# Side-chain replacements in a nanobody against a MoaD/ThiS family protein

The surface covered by the nanobody centres on a strand of its target, a MoaD/ThiS family protein, and extends over neighbouring loops and parts of the helices. It mixes hydrophobic side chains with acidic and basic ones. Every structure and outcome here is computed, so each verdict on binding is a prediction from a modelled interface and not a measurement.

Target sequence: MPIHVKLFGDLRKKVDETISGTASLRLNVDDPEIERISDFLKKFNIGENEVYHIFVNTRYAGLTKKVKDGDKVSLFPANMSVLYKWYFKREENE

Starting nanobody: QVQLQESGGGLVQPGGSLRLSCAASGTGSSLPNAGWYRQAPGKERELVASIYDPYYNVYAESVEGRFTISRDNVKNTLYLQMNSLKPEDTAMYYCRDLDTDSWGQGTQVTVSS

Predicted starting complex, target first:
């Protein structure tokens, strides 16, 4: 069972350079080498300074947070730090 | 060089289902890293779903939960199962080999009552 990752803003371009618009990108990741948030960042060549907020199952988390199958991870870039509260409000209503 | 041929498009009513296929042929035709993109009239081409075998799949927010990307290693065929289709899914759908940056010619999907 994979972990479910949402990438916001320019973090999405680490997966698809052609991405446009504002909607999040949704990943299902089934890689046994990914045990913590920091492992995910390394896999996708995301620098620690490119991520401002990390959420796991709607709770704020750090780079060392362990992840397990079924976890829902959200990663926000530095230039979207103000918008993460609005995003979670919208997602709860959807 | 990889040659891609999409099929499976058509006219369907809202709420219906379609399964798109993309057959790959030619040198390097396994499609381990491949995706579906779509373009509606007057809009930019957008990512729908992609697969990076064996580690992860990617979905646009607008199709998550309704579309499923998959691949048949034996047939070298990429699939997109599209359920709960909506009028806004109407577009030309293109297969893309992400390793070679090759595109198919597209298959039309029209969702209309």
């Amino acid at each position: 069972m994979p972990i479910h990752v949402k990438l916001f803003g320019d973090l999405r371009k680490k997966v698809d350079e052609t991405i446009s618009g504002t909607a999040s990108l949704r990943l299902n990741v089934d890689d046994p080498e990914i045990e913590r948030i920091s492992d995910f960042l390394k896999k996708f060549n995301i620098g620690e300074n490119e991520v401002y907020h990390i959420f796991v199952n709607t709770r704020y988390a750090g780079l060392t947070k362990k992840v397990k199958d079924g976890d829902k991870v959200s990663l926000f870039p530095a230039n979207m730090s103000v918008l993460y509260k609005w995003y979670f409000k919208r997602e709860e209503n959807e | 060089q990889v040659q891609l041929q999409e099929s499976g498009g058509g006219l369907v009513q809202p709420g219906g289902s379609l399964r798109l296929s993309c057959a790959a042929s030619g040198t390097g035709s396994s499609l381990p890293n491949a995706g579906w993109y779509r373009q509606a009239p007057g809009k930019e081409r957008e990512l729908v779903a992609s697969i990076y075998d064996p580690y992860y799949n990617v979905y646009a927010e607008s199709v998550e939960g309704r579309f499923t990307i998959s691949r048949d290693n034996v047939k070298n065929t990429l699939y997109l199962q599209m359920n709960s289709l909506k009028p806004e899914d109407t577009a030309m759908y293109y297969c893309r080999d992400l390793d070679t940056d090759s595109w198919g010619q597209g298959t039309q999907v029209t969702v209309s009552s």

Numbering is sequential along each chain and follows no antibody scheme. In the starting model, CDR2 runs alongside the target strand, with the backbones of binder Y55, N57 and Y59 hydrogen-bonded to those of target D30, N28 and R26. Between them, binder Y56 rests against target V29 and F44, and binder V58 against target V15, L25 and L27. From the framework, Y37 and L47 meet target D16, while E61 and E64 form salt bridges with target R26.

## N57E

The CDR2 mutant N57E is probably a better binder than the starting design. Asparagine and glutamate make the same backbone hydrogen bond with target N28, so the contacts do not explain the gain. The replacement is carried forward in the running best.

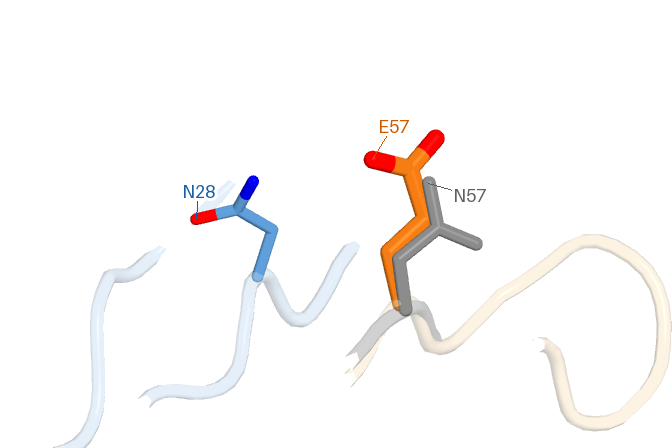
N57E beside target N28, with the old side chain in gray, the new one in orange and target residues in blue. Each close-up shows one of several predicted models, with close polar atoms joined by dashes; only those that persist from model to model count as bonds in the text.

## V58A

For V58A, also in CDR2, the predicted result is a large loss relative to the running best. Valine touches target V15, L25 and L27, whereas alanine reaches only L25. Binder Y56 also loses target D31 and picks up L27. A methyl group is probably too small to fill this hydrophobic patch, and valine stays.

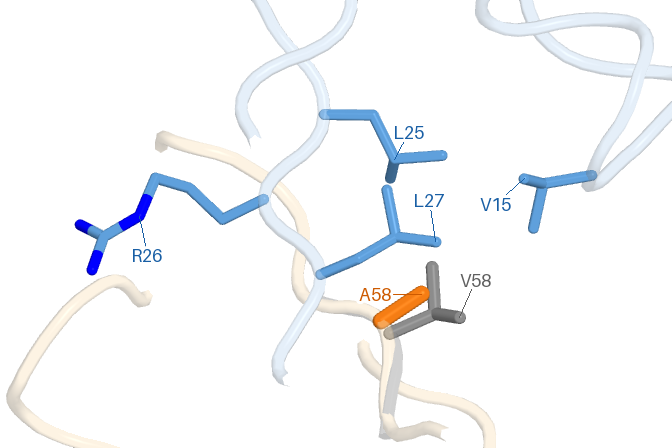
V58A with target V15, L25, R26 and L27.

## L98K

All told, the CDR3 mutant L98K is expected to bind more strongly. Leucine has no lasting contact with the target, but lysine forms a salt bridge with target D16 and a hydrogen bond to the backbone of V15. Binder Y52 gives up its own bond to that backbone, and binder R96 gains a salt bridge with target E17. A long, positive side chain appears to suit this acidic loop, and K98 joins the running best.

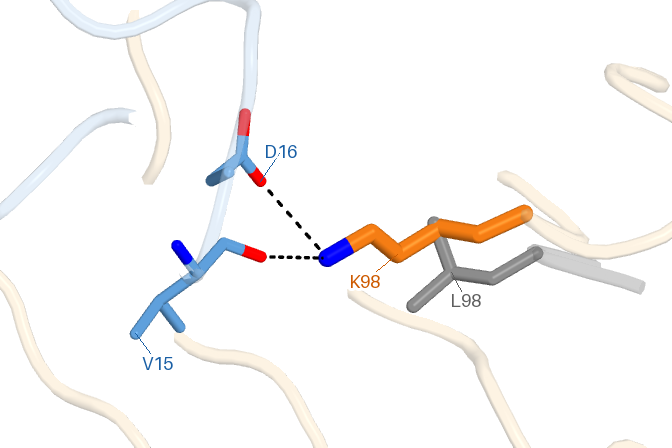
L98K with target V15 and D16.

## Y56M

Y56M, in CDR2, is a predicted loss for binding. Tyrosine lies against target V29, D31, K43 and F44 and hydrogen-bonds to D31. Methionine keeps V29 and F44 and adds L27, but leaves D31 and K43. The bond to the target V15 backbone also passes from binder K98 back to Y52. The site seems to favor a ring with a polar tip over a flexible hydrophobic chain, and tyrosine is retained.

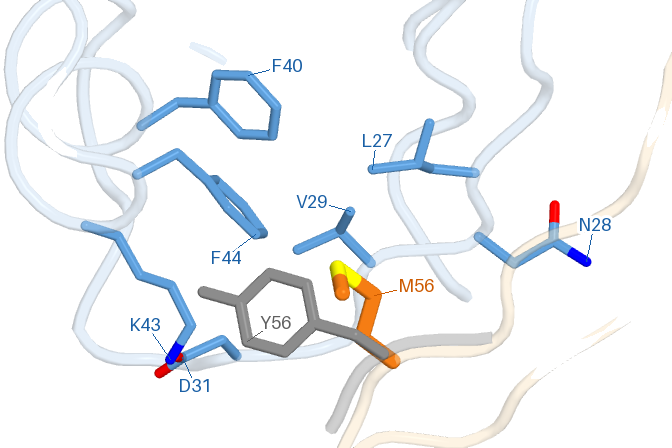
Y56M among target residues including L27, V29, D31, K43 and F44.

## L31G

The CDR1 replacement L31G is probably a neutral change. Neither residue makes steady contact with the target. Binder K98 loses its hydrogen bond to the target V15 backbone, which suggests that this bond matters little by itself. The running best is unchanged.

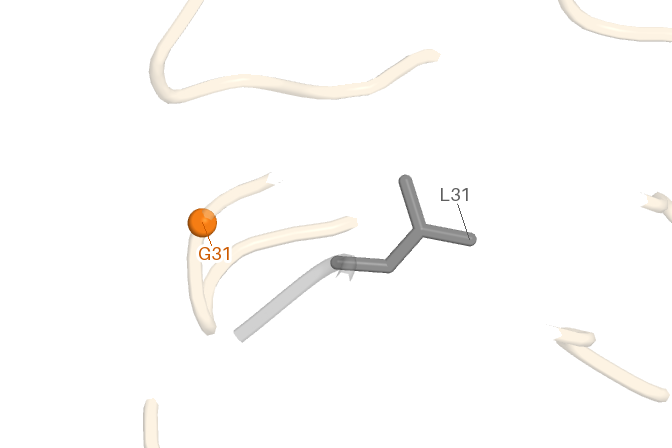
L31G, with the old binder laid onto the new pose and no target residue close enough to be drawn.

## Y56E, Y59K and K98R

When Y56E, Y59K and K98R are modelled together, the result is a large loss in predicted binding. The mutant cannot be placed reliably on the target, so its contacts are unknown. Glutamate at 56 would bring negative charge near target D31, and lysine at 59 positive charge near target R26. Either could be unfavorable, but no single replacement can be blamed, and none is kept.

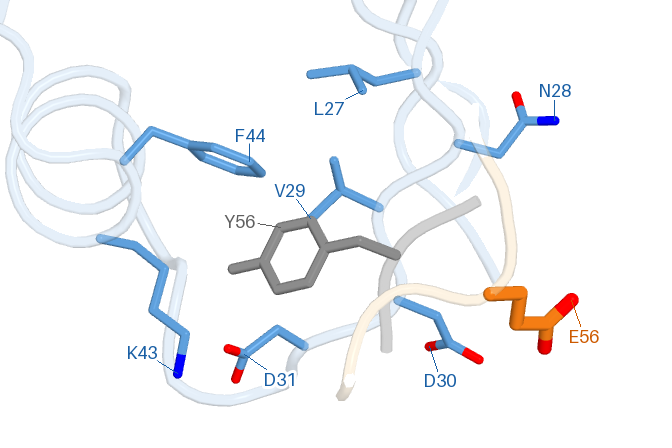
Y56E with target residues including V29, D30, D31, K43 and F44.

## Y55I, Y56K and Y59F

The mutant combining Y55I, Y56K and Y59F is expected to bind much more weakly. I55 lacks the tyrosine's backbone bond with target D30 and its contact with P32, while K56 holds only target V29 and F44. F59 keeps the backbone bond with target R26 and leans against that residue, but binder E61 loses its salt bridge there. A new hydrogen bond from binder E57 to target N28 evidently does not compensate, and the set is dropped.

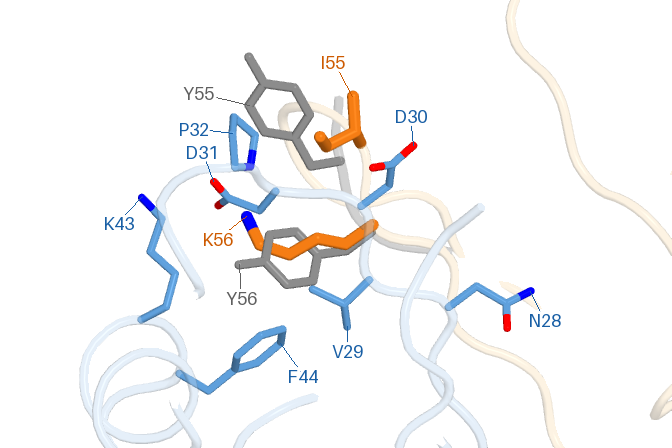
Y56K and Y55I with target residues including V29, D30, D31, P32 and F44.

## Y55H

Y55H, in CDR2, is binding-neutral in the prediction. Histidine preserves the backbone pairing with target D30 and the contacts with D30 and D31. It loses P32 but adds a hydrogen bond to the D30 backbone. A smaller polar ring thus appears adequate against this loop, although the running best keeps tyrosine.

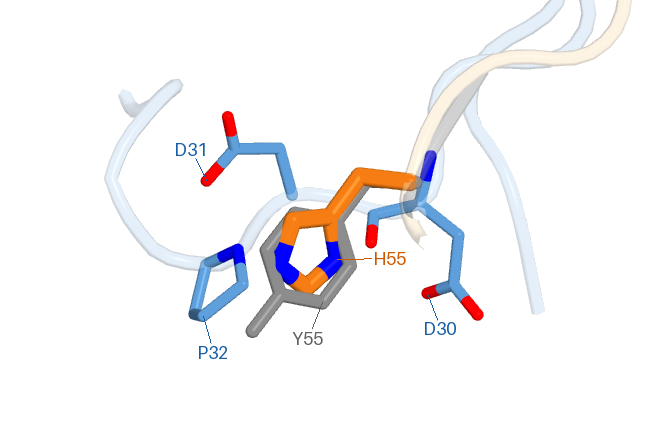
Y55H with target D30, D31 and P32.

## E57V

E57V probably makes a far worse binder. Glutamate pairs with target N28 through its backbone, while the valine mutant yields no trustworthy model of the complex. Valine could in principle make the same bond, so the contacts leave the loss unexplained. The position may prefer a polar side chain, or one unbranched near the backbone, and glutamate stays.

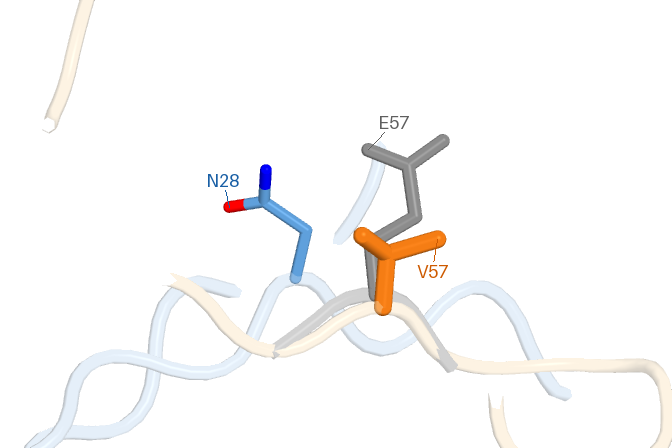
E57V beside target N28.

## S29A, Y52I and P54E

With S29A in CDR1 and Y52I and P54E in CDR2, the computed result is a gain over the running best. Isoleucine at 52 touches target F44, as tyrosine does, and binder positions 29 and 54 make no steady contact before or after. The contacts therefore offer no explanation, and the credit cannot be divided. All three replacements are carried forward.

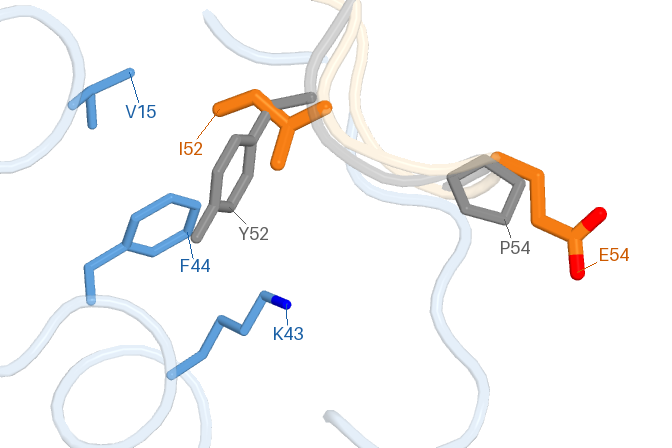
Y52I and P54E with target V15, K43 and F44.

## Y55G

On balance, the Y55G mutant is predicted to bind far more weakly. Glycine loses both the contacts with target D30, D31 and P32 and the backbone bond with D30. Binder E54 takes over the salt bridge with target K43 from binder D53, but comes close to the like-charged target D31. Since histidine is tolerated, a ring at 55 may serve to hold this end of CDR2 in place. Tyrosine remains.

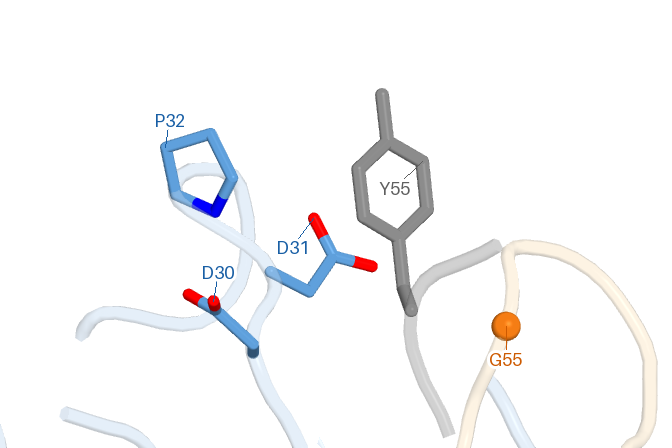
Y55G with target D30, D31 and P32.

## Y59F

Y59F alone is expected to be neutral for binding. Both residues pair with target R26 through the backbone, so the hydroxyl appears dispensable. This also points to positions 55 and 56 as the likelier source of the loss with Y55I, Y56K and Y59F. The running best stays as it is.

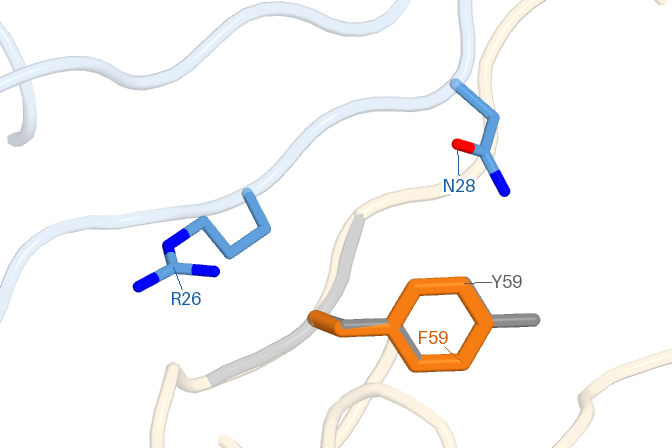
Y59F with target R26 and N28.

## Y56F, V58L and Y59L

The combination of Y56F, V58L and Y59L is probably a much worse binder. F56 keeps the tyrosine's neighbours and adds target I34, but cannot hydrogen-bond to D31. L58 touches the same target residues as valine, and L59 retains the backbone bond with target R26. The missing hydroxyl at 56 or the altered shapes at 58 and 59 could be responsible, but these modest contact changes do not settle the matter. None is adopted.

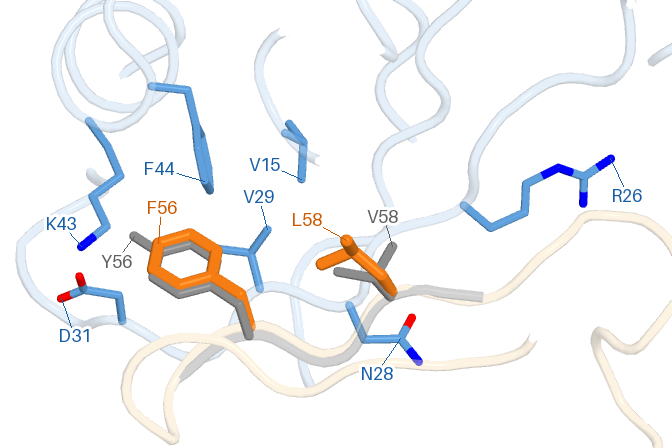
Y56F and V58L with target residues including V15, V29, D31, K43 and F44.

## Y56H

For Y56H, the prediction is a large loss against the running best. Histidine still touches target D31 and F44, but loses V29, K43 and the hydrogen bond to D31. Nearby, the salt bridge from binder D53 to target K43 and the backbone bond from binder Y55 to target D30 disappear, despite new contacts from binder I52 and E57. The smaller, more polar ring seems unable to span the site and support its neighbours, so tyrosine stays.

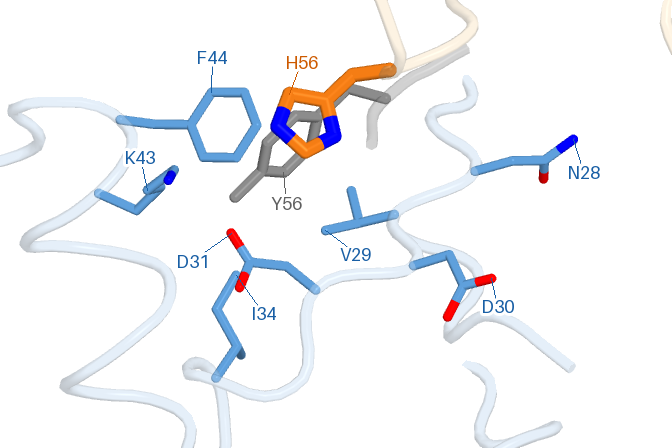
Y56H among target residues including V29, D30, D31, K43 and F44.

## Y56I, E57I and K98R

Taken together, Y56I, E57I and K98R are expected to weaken binding greatly. I56 keeps target V29, K43 and F44 but loses D31, and binder Y55 no longer rests against target D30 and P32. I57 maintains the backbone bond with target N28, while R98 keeps the salt bridge with target D16 without the bond to V15. The result agrees with the single replacements at 56 and 57, though it isolates neither, and the mutant is set aside.

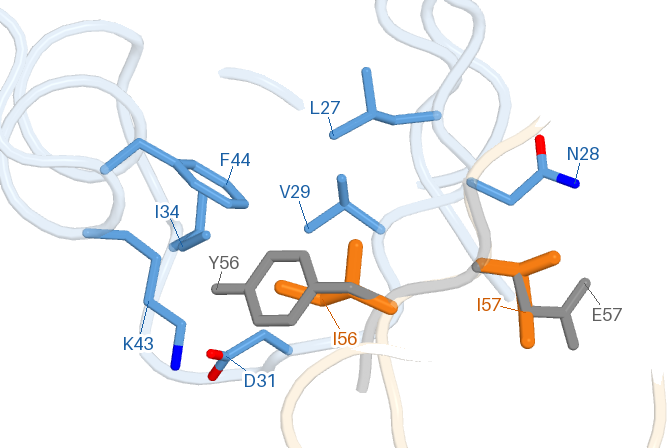
Y56I and E57I with target residues including N28, V29, D31, K43 and F44.

## D53Y, Y56W and K98F

D53Y, Y56W and K98F together are a large predicted loss for binding. No dependable binding arrangement emerges. The replacements remove the charges that pair with target K43 and D16 and put a bulkier ring at 56. Any of these might contribute, and none is carried forward.

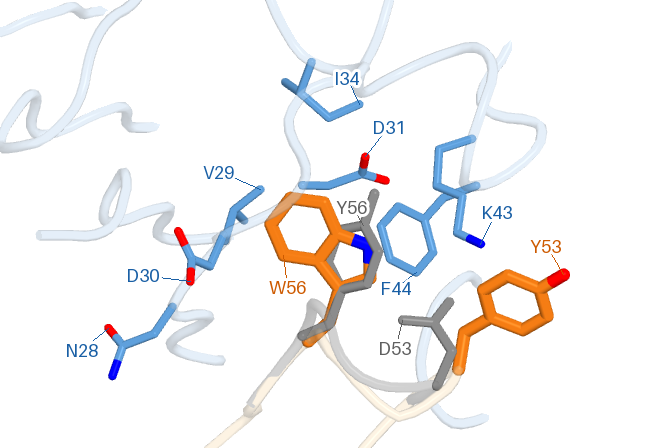
Y56W and D53Y laid onto the earlier design's pose, with target residues including V29, D31, K43 and F44.

## K98H

The K98H mutant is probably a far worse binder, and its placement on the target is uncertain. Histidine is shorter than lysine and mostly uncharged at neutral pH, making it a poor partner for target D16. That cannot be the whole explanation, because the original leucine also lacks the salt bridge yet gives a modelled complex. Lysine is retained.

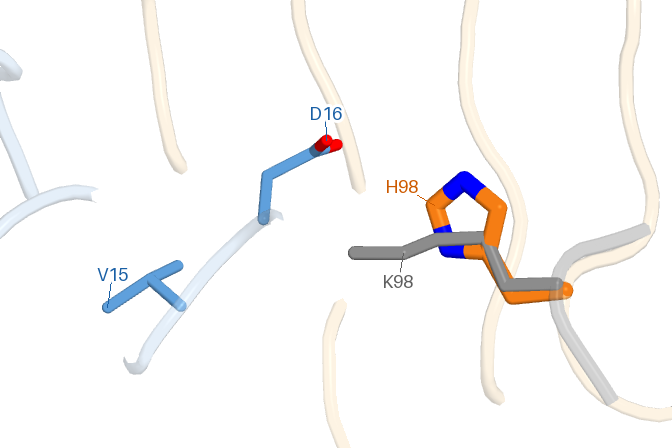
K98H laid onto the earlier design's pose, with target V15 and D16.

## I52F, Y56H and Y59S

Modelling I52F, Y56H and Y59S gives a large loss relative to the running best. F52 still touches target F44, and S59 keeps the backbone bond with target R26. H56 again contacts only target D31 and F44, and binder Y55 again loses its pairing with target D30. Y56H alone could account for the outcome, so little is learned about the other replacements. All are discarded.

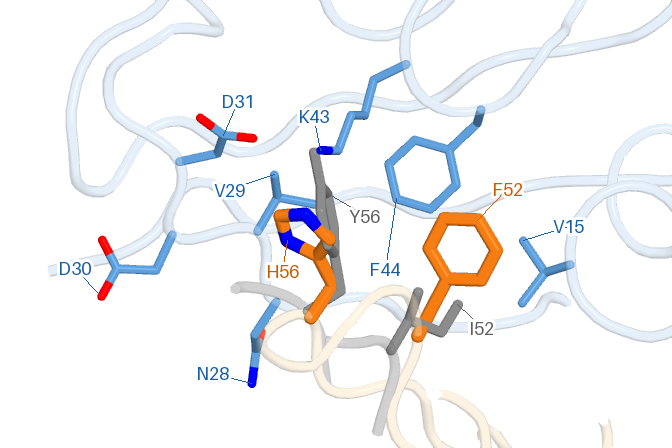
Y56H and I52F with target residues including V15, V29, D31, K43 and F44.

## E57T, V58I and K98R

All told, the mutant with E57T, V58I and K98R is predicted to bind more weakly. T57 keeps the backbone pairing and adds a hydrogen bond to target N28, I58 covers the same patch as valine, and R98 reproduces the lysine's contacts. The contacts do not account for the loss. Threonine branches near the backbone as valine does, but its effect at 57 is not isolated. The running best stands.

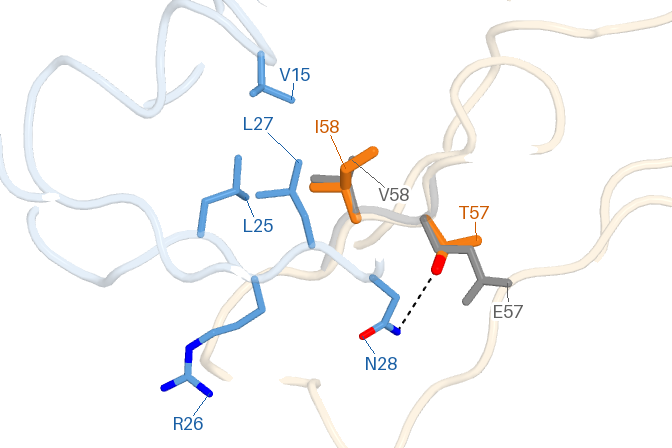
V58I and E57T with target V15, L25, R26, L27 and N28.

## What the target wants from a binder

The best design overall carries S29A, Y52I, P54E, N57E and L98K. It is predicted to bind far better than the starting nanobody, with a confidently modelled interface.

Final nanobody: QVQLQESGGGLVQPGGSLRLSCAASGTGASLPNAGWYRQAPGKERELVASIIDEYYEVYAESVEGRFTISRDNVKNTLYLQMNSLKPEDTAMYYCRDKDTDSWGQGTQVTVSS

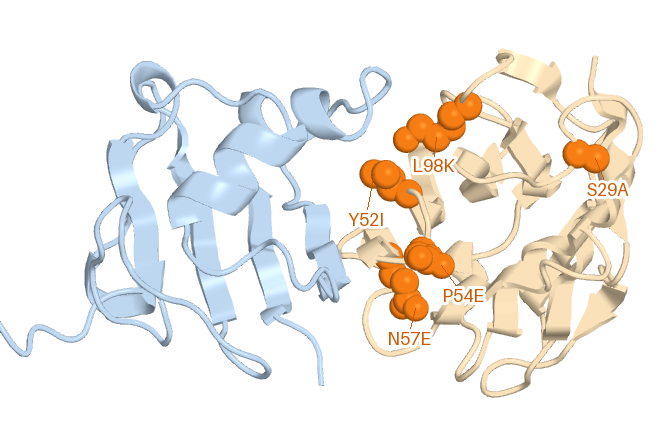
The whole final complex, with the target in pale blue, the binder in pale orange and the side chains that differ from the start as orange spheres.

The predictions favor a CDR2 that pairs its backbone with target R26, N28 and D30 through binder positions 59, 57 and 55. Between these, position 56 does best with tyrosine, which spans target V29, K43 and F44 and hydrogen-bonds to D31. Position 58 does best with valine against target V15, L25 and L27; alanine appears too small, and larger residues are tested only in combinations, all unfavorable. Position 55 accepts tyrosine or histidine, position 59 tyrosine or phenylalanine, and position 57 favors glutamate.

Around this core, the models favor complementary charge, most clearly lysine at 98 facing target D16. Binder D53 pairs with target K43, and binder E61 and E64 with target R26, although their separate contributions are untested. The predictions argue against glycine at 55, methionine or histidine at 56, valine at 57, alanine at 58 and histidine at 98. They also show that a mutant can keep nearly all its contacts and still be expected to bind worse.